# Substitutions in a nanobody against ClpS

The target was the ATP-dependent Clp protease adapter protein ClpS.

Target sequence: MTERKHDDTGVEEGTGLATKTRPATKKPSLYRVLLLNDDYTPMEFVVEVLARIFRKSPEDAARIMLHVHQNGVGMCGVYTYEVAETKVAQVMDAARRAQHPLQCTMEKE

Starting nanobody, numbered sequentially along the chain: QLQLVESGGGLVQAGGSMRLSCAASRNDDIYSIGWHRQAPGKQRELVAKISDGGTNYADSVKGRFTISRDNTKNTVYLQMNSLKVEDTAVYYCAAVTTTGYLIYWGQGTQVTVSS

Folding the sequences together gives this model.
Amino acid sequence: MTERKHDDTGVEEGTGLATKTRPATKKPSLYRVLLLNDDYTPMEFVVEVLARIFRKSPEDAARIMLHVHQNGVGMCGVYTYEVAETKVAQVMDAARRAQHPLQCTMEKE
Amino acid sequence: QLQLVESGGGLVQAGGSMRLSCAASRNDDIYSIGWHRQAPGKQRELVAKISDGGTNYADSVKGRFTISRDNTKNTVYLQMNSLKVEDTAVYYCAAVTTTGYLIYWGQGTQVTVSS
């Protein structure tokens, strides 16, 4: 006999007095995608990655690239886990094919 | 969950040597591991890292610092020689997972190089 409460939305017998508390795991966590600066990856490659993979305008891509260069790390965007993971993999594949040590990572926001 | 614990920091005179250690809570699912540093009023910068593709060093530490890994102890070492006052910083261990390229940071260890 199977359990029927797998899809518990947290609805209480309600008068509408208070909002229902839901487990934190029901809300999608967001992840920041980061580029880390290094001394070897060409600036032009970083701009190309930001424009192509993160859909940044040429102006925004240049600004983010300079921020990464000047501050050691720069944020490329905020996404759900699966989207963030896909974008990071695309950057890492592109950097590896171009033989650049560029590191792209993500962390929970 | 990946946990990183740094040790080995402290006070050292310019020209001296020091070795930092970073113990990782697991030895699998690590794409890269190494050190970053942050001096007061400055941005965090990569110092050295190890990945399957080899090692990378910041230009400012090449020839003076050596990163190495002991997989039997889940530990990464940073040997710092010919230390300079400008090497003074909090040194953070950082690891990037193979699954998801998630970055995890240690708590940091202070290195102070006196003249």
């Amino acid at each position: 006999m199977t359990e029927r409460k797998h899809d518990d939305t947290g609805v209480e017998e309600g008068t509408g007095l208070a909002t229902k508390t839901r487990p934190a795991t029901k809300k999608p966590s967001l992840y920041r995608v980061l580029l880390l600066n290094d001394d070897y990856t060409p600036m032009e490659f970083v701009v190309e990655v930001l424009a192509r993979i993160f859909r940044k305008s040429p102006e925004d891509a240049a600004r983010i690239m300079l921020h990464v260069h000047q501050n050691g790390v720069g944020m490329c965007g905020v996404y759900t886990y699966e989207v963030a993971e896909t974008k990071v993999a695309q950057v890492m594949d592109a950097a590896r094919r171009a033989q650049h040590p560029l590191q792209c990572t993500m962390e929970k926001e | 969950q990946l946990q990183l614990v740094e040790s080995g920091g402290g006070l050292v005179q310019a020209g001296g040597s020091m070795r930092l250690s970073c113990a990782a809570s697991r030895n699998d699912d690590i794409y890269s591991i190494g050190w970053h540093r942050q001096a007061p009023g400055k941005q965090r910068e990569l110092v050295a890292k190890i990945s399957d593709g080899g090692t990378n060093y910041a230009d400012s530490v090449k020839g003076r610092f050596t990163i190495s890994r002991d997989n039997t102890k889940n530990t990464v070492y940073l040997q710092m020689n010919s230390l300079k006052v400008e090497d003074t910083a909090v040194y953070y261990c950082a690891a990037v997972t193979t699954t998801g390229y998630l970055i995890y940071w240690g708590q940091g260890t202070q290195v102070t190089v006196s003249s």

All structures and binding effects were computed, not measured.

## Candidate 1

The first substitution was V to L at position 96, in the binder's CDR3, where valine rested against target T105. Compared with the starting parent, it was predicted to reduce affinity sharply. No reliable pose emerged, so contacts could not explain the result, though leucine's longer side chain may have fitted poorly. The parent was kept.

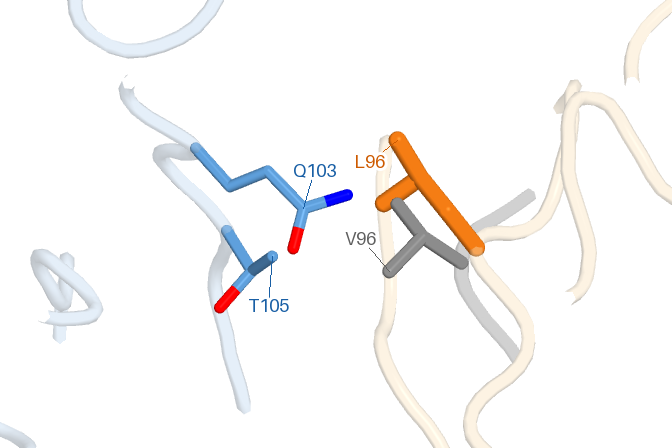
V to L at position 96, with the old side chain gray, the new one orange, and target Q103 and T105 blue. The close-ups each come from a single predicted structure, whose polar contacts are dashed; the text goes by what most predictions agree on, which may be fewer bonds.

## Candidate 2

Two CDR3 substitutions came together: L to I at position 102 and I to L at position 103. Binder L102 had touched target Y31 and M106, while I103 lay against target T105 and E107 and shared a backbone hydrogen bond with M106. By prediction, this variant may well have bound far more tightly than the parent, which it replaced.

I102 only grazed target Y81 and M106, and L103 kept the backbone bond and the E107 contact. Elsewhere, binder S32 gained a hydrogen bond to target Q103, binder H36 met target V73, and binder Q43 left target N71 to hydrogen-bond with H67. Binder D59 also no longer sat close to the like-charged target D39. Moving the side-chain branch points perhaps seated the whole nanobody better, but neither substitution could be credited alone.

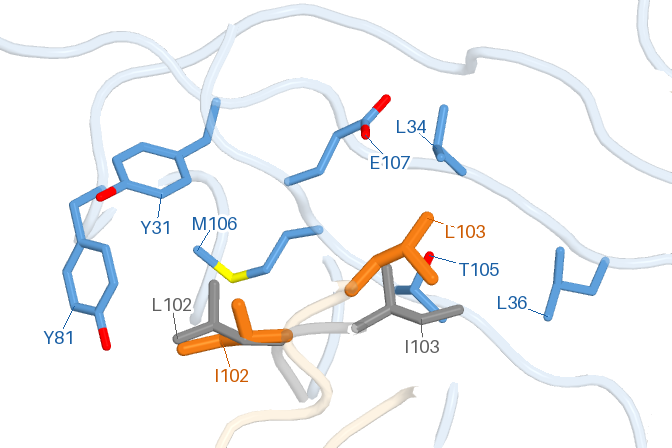
L to I at position 102 and I to L at position 103, with target Y31, Y81, T105, M106 and E107.

## Candidate 3

This candidate combined V to I at position 96 with T to P at position 99. In CDR3, V96 contacted target T105, while T99 had no steady partner. Carrying both, the nanobody was predicted to be a much weaker binder than the parent. It could not be placed with confidence. Extra bulk or proline's constraint on the loop could have been responsible.

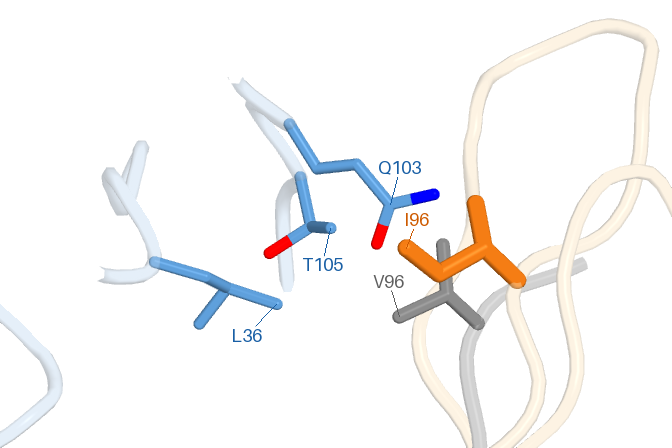
V to I at position 96, with target L36, Q103 and T105.

## Candidate 4

Here N to G at position 56, in CDR2, accompanied the reversion I to L at position 102. Binder N56 had leaned on target D38, and I102 had brushed target Y81 and M106. The prediction classed the variant as affinity-lowering, so the parent stayed.

G56 made no lasting contact, and L102 settled against target M106. Binder Y101 and L103 gained contacts with target T105, but binder H36 and K49 lost theirs with target V73 and L36, respectively. Those losses, with that of the asparagine side chain, may have outweighed the gains.

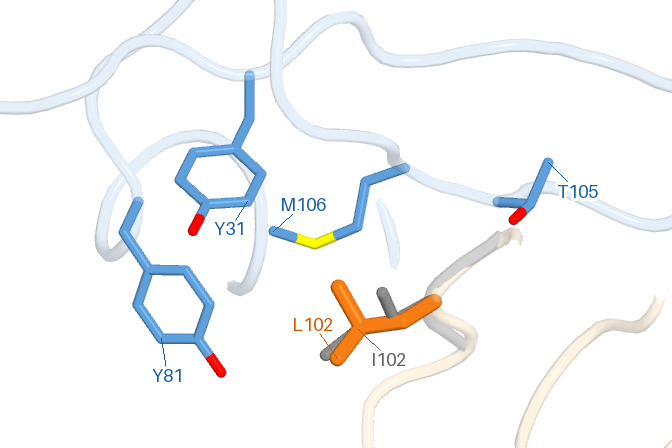
I to L at position 102, with target Y31, Y81, T105 and M106.

## Candidate 5

The sole substitution was N to Y at position 56, where asparagine touched target D38. Owing to this change, the modelled complex strengthened, and the candidate became the parent.

Y56 hydrogen-bonded to target N37 and lay across N37, D38 and D39. Tyrosine likely suited this polar, acidic loop because it offered a broad surface and a hydrogen-bonding group without adding negative charge.

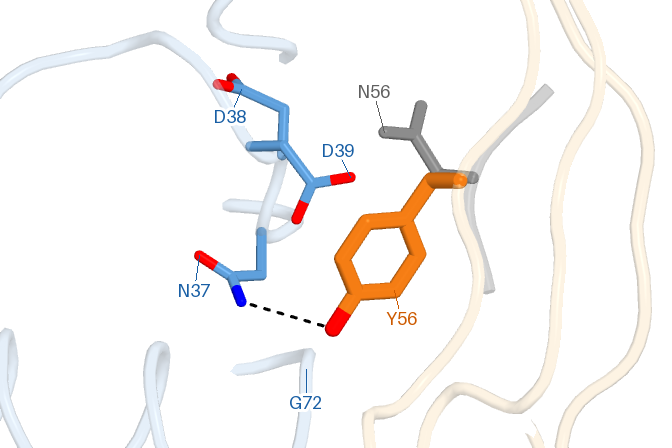
N to Y at position 56, with target N37, D38, D39 and G72.

## Candidate 6

Next came I to Q at position 102, where isoleucine lightly touched target Y81, T105 and M106. Set against the parent, its predicted binding was judged far worse.

Q102 only skimmed M106, and the nanobody shifted. Binder Q43 reached target N71, but binder E45 lost its contact with that residue and L46 its backbone hydrogen bond to it. Binder H36 also left target V73. Despite its light contacts, the hydrophobic isoleucine may have helped hold an orientation that engaged the framework.

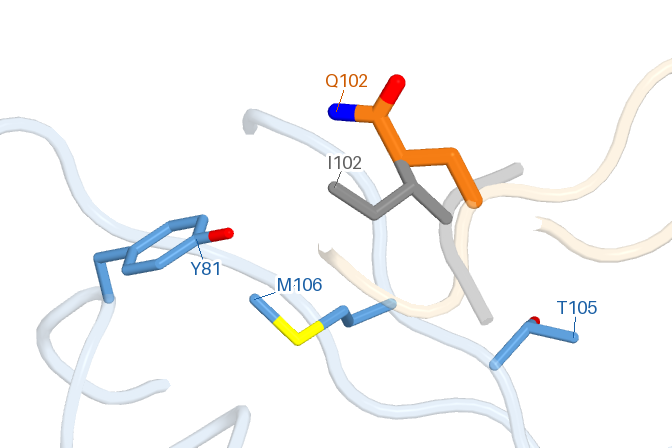
I to Q at position 102, with target Y81, T105 and M106.

## Candidate 7

This candidate paired Y to I at position 101 with I to M at position 102. Binder Y101 had covered V88 and M92 on a target helix and made backbone hydrogen bonds with T105 and M106 on a target strand. I102 had grazed target Y81, T105 and M106.

Relative to the parent, the pair was predicted to reduce affinity greatly. No dependable pose was found. Losing the ring over the hydrophobic helix patch was a plausible cause, though the flexible methionine could have contributed.

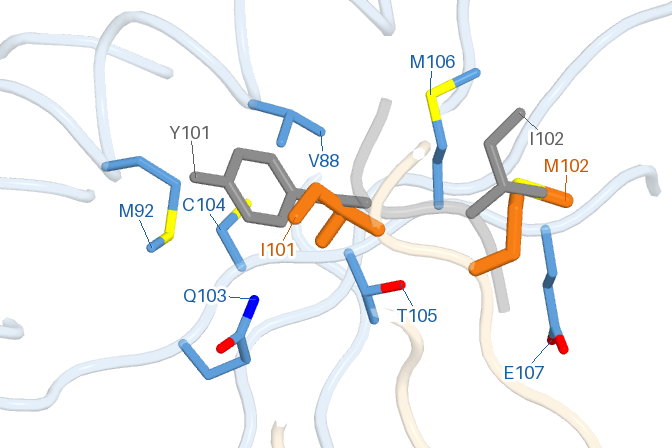
Y to I at position 101 and I to M at position 102, with target V88, M92, T105 and M106.

## Candidate 8

Two binder tyrosines changed: Y to H at position 31, in CDR1, and Y to F at position 101. The first had rested on target M92 and Q103, the second on V88 and M92. As modelled, the variant may well have bound far less tightly than the parent.

Its placement was uncertain. Both positions kept a ring, so aromatic character alone seemed insufficient. Histidine's smaller, more polar ring and phenylalanine's missing hydroxyl were both possible causes.

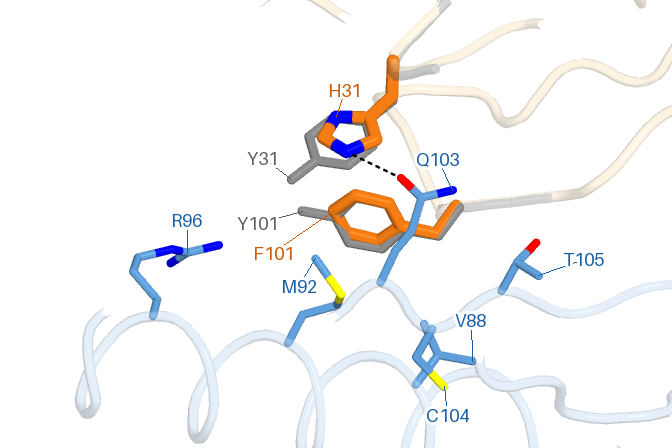
Y to H at position 31 and Y to F at position 101, with target V88, M92 and Q103.

## Candidate 9

Now V to I at position 96 was tried alone, at the contact with target T105. Carrying it, the nanobody was probably a far weaker binder than the parent, according to the prediction.

Again there was no trustworthy pose. Isoleucine keeps valine's beta branch and, like leucine, adds just one carbon, so the two results together suggested a tight size limit.

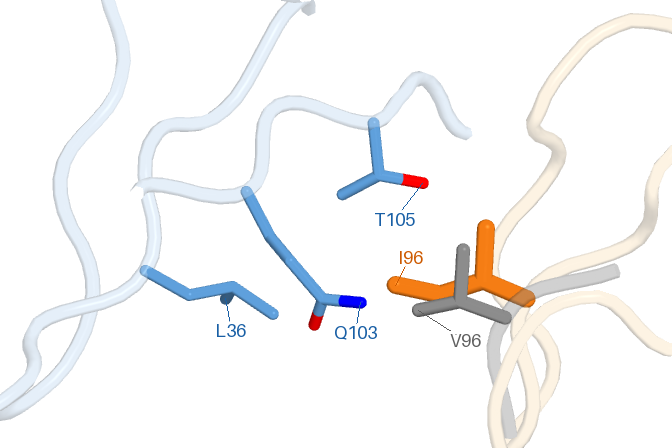
V to I at position 96, with target L36, Q103 and T105.

## Candidate 10

The substitutions were Y to G at position 56 and G to P at position 100. Binder Y56 had spanned target N37 to D39, while G100 made glancing contact with target V88 and M106. Computationally, the variant was rated strongly affinity-lowering against the parent.

No clear binding mode remained. Stripping away the tyrosine ring, restricting the CDR3 backbone with proline, or both could have accounted for this.

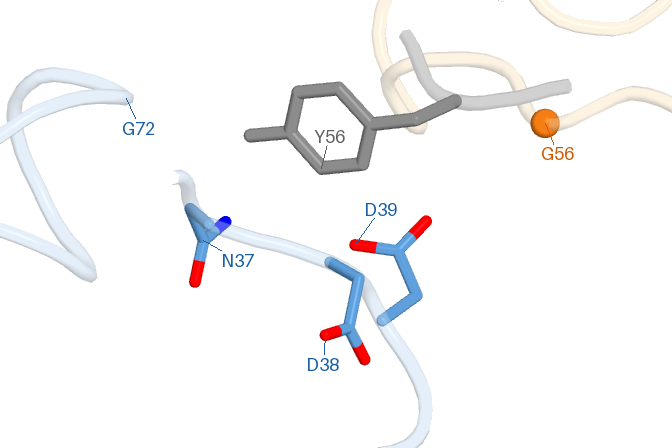
Y to G at position 56, with target N37, D38, D39 and G72.

## Candidate 11

This candidate carried Y to W at position 101 and I to F at position 102. The tyrosine had sat on target V88 and M92, and the isoleucine had brushed target Y81, T105 and M106. Owing to the pair, the predicted complex weakened greatly relative to the parent.

W101 kept both helix contacts and the backbone hydrogen bonds, and F102 pressed against Y81 and M106, but binder Y31 lost target M92. The larger side chains may have crowded that area, although the contacts hardly explained so large a drop.

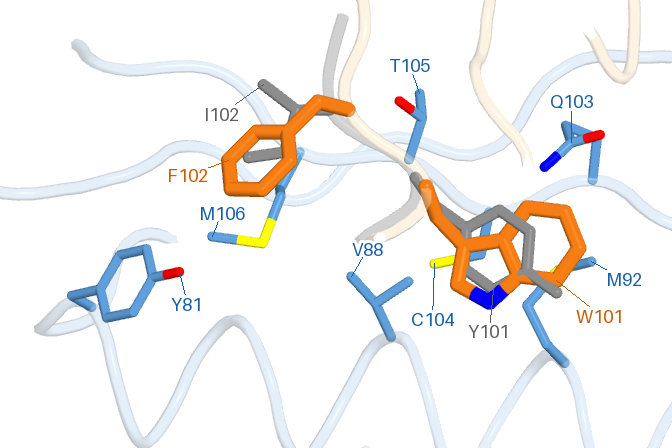
Y to W at position 101 and I to F at position 102, with target Y81, V88, M92 and M106.

## Candidate 12

Here Y to R at position 31 joined Y to H at position 56. These binder tyrosines had contacted target M92 and Q103, and target N37 to D39, respectively. In the computed comparison with the parent, binding was judged much worse.

The nanobody had no well-defined placement. Charged arginine may have been a poor neighbour for the methionine, and histidine may have covered less of the loop, but their effects could not be separated.

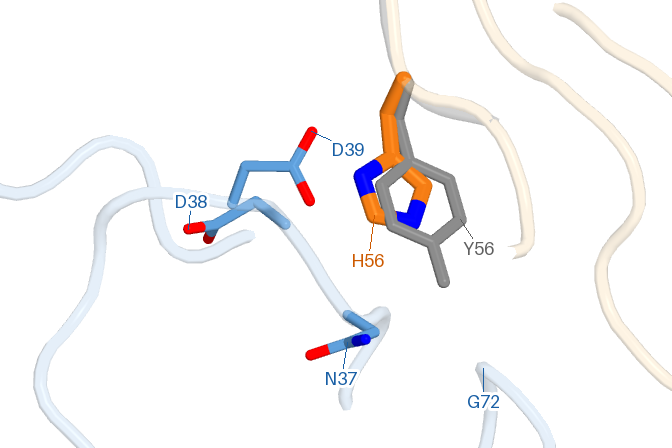
Y to H at position 56, with the variant laid onto the parent's pose beside target N37, D38 and D39.

## Candidate 13

The next pair was Y to S at position 56 and Y to T at position 101, whose rings had lain on the target's N37 to D39 loop and on its V88 and M92, respectively. Compared with the parent, this was predicted to cut affinity severely.

No convincing pose resulted. Both replacements carried a hydroxyl, which suggested that it could not stand in for tyrosine's reach and surface at one or both sites.

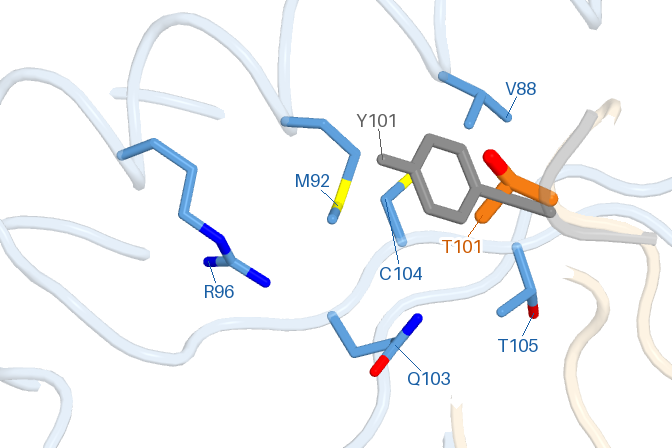
Y to T at position 101, with target V88, M92 and T105.

## Candidate 14

The substitution I to E at position 102 changed the residue that skimmed target Y81, T105 and M106. Taken alone, it gave a variant expected to bind far less tightly than the parent.

E102 found no stable partner and the pose moved, separating binder H36, E45 and L103 from target V73, N71 and E107, respectively. Neutral glutamine had also displaced the nanobody, so the likely problem was the loss of a compact hydrophobic side chain, beyond any effect of charge.

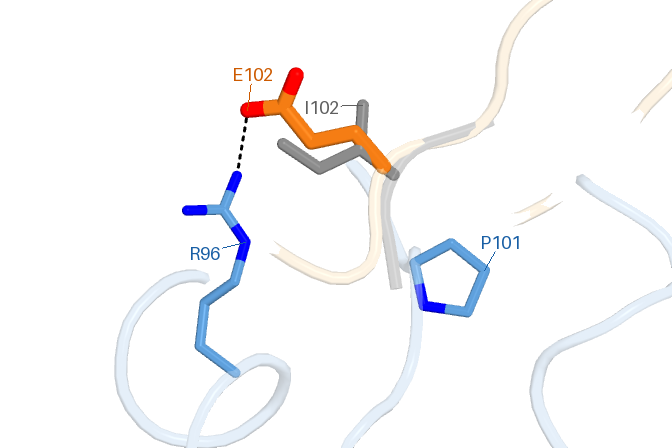
I to E at position 102, with the parent laid onto the new pose and target R96 and P101 drawn.

## Candidate 15

This candidate had only Y to D at position 101, where tyrosine linked the target's helix at V88 and M92 with its strand at T105 and M106. Carrying aspartate, the nanobody was computed to be a much weaker binder than the parent.

It could not be positioned reliably. A short, charged side chain was probably ill suited to that hydrophobic patch, and this single change indicated that position 101 mattered in itself.

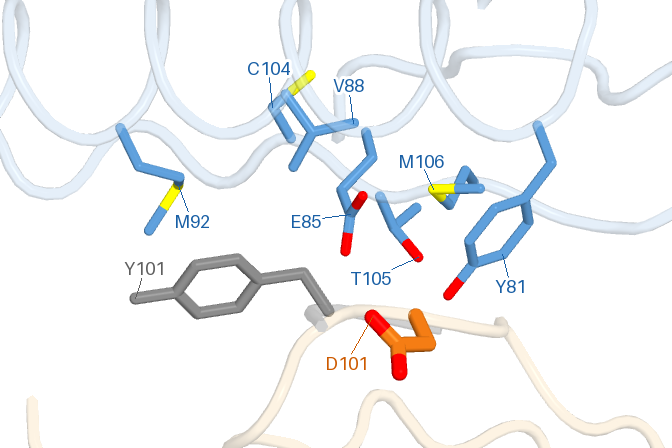
Y to D at position 101, with the variant laid onto the parent's pose near target E85, V88, M92 and M106.

## Candidate 16

The substitutions Y to M at position 31 and Y to L at position 101 replaced the two binder rings that shared target M92 and also touched target Q103 and V88, respectively. The prediction marked the variant as heavily affinity-lowering against the parent.

No settled pose was obtained. Both new residues were hydrophobic, so tyrosine's flat shape or hydroxyl probably mattered in at least one position.

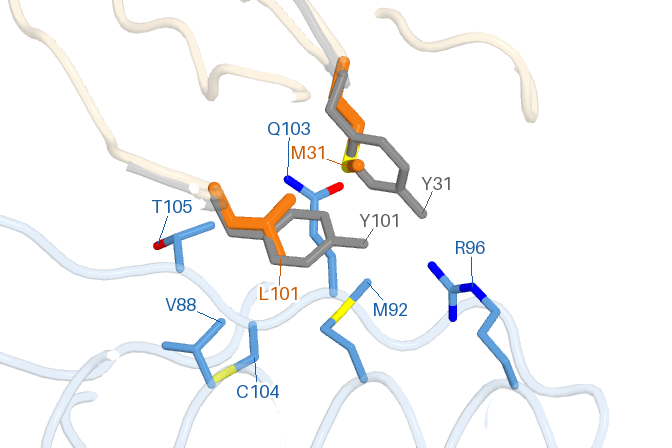
Y to M at position 31 and Y to L at position 101, with target V88, M92 and Q103.

## What the predictions favored

The best design was candidate 5, predicted to bind far better than the start. It carried N to Y at position 56, L to I at position 102 and I to L at position 103.

Final sequence: QLQLVESGGGLVQAGGSMRLSCAASRNDDIYSIGWHRQAPGKQRELVAKISDGGTYYADSVKGRFTISRDNTKNTVYLQMNSLKVEDTAVYYCAAVTTTGYILYWGQGTQVTVSS

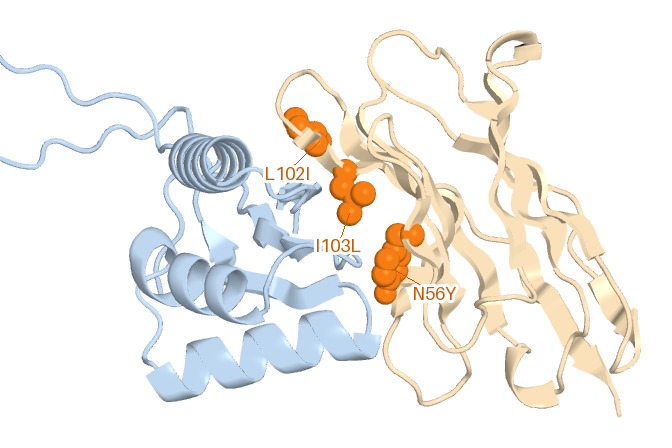
The final complex, with ClpS pale blue, the nanobody pale orange, and side chains that differ from the start as orange spheres.

The predictions favored a CDR3 that hydrogen-bonded through the backbone at positions 101 and 103 to the target strand at T105 and M106. They preferred a small valine at 96 and the pairing of isoleucine at 102 with leucine at 103. Binder tyrosines at 31 and 101 covered the target helix around M92, although position 31 was never changed alone, and a third at 56 covered the target loop from N37 to D39.

Supporting contacts ran from binder H36, Q43, E45 and L46 to the target between H67 and V73. Binder S32 and K49 met target Q103, binder K62 formed a salt bridge with target D39, and binder W105 hydrogen-bonded to target E107. None of these binder positions was varied.

The predictions argued against extra bulk at 96, aspartate at 101, and polar or acidic residues at 102. On the less direct evidence of paired substitutions, they also disfavored proline at 99 or 100, enlarging 101 and 102 together, and replacing the three tyrosines.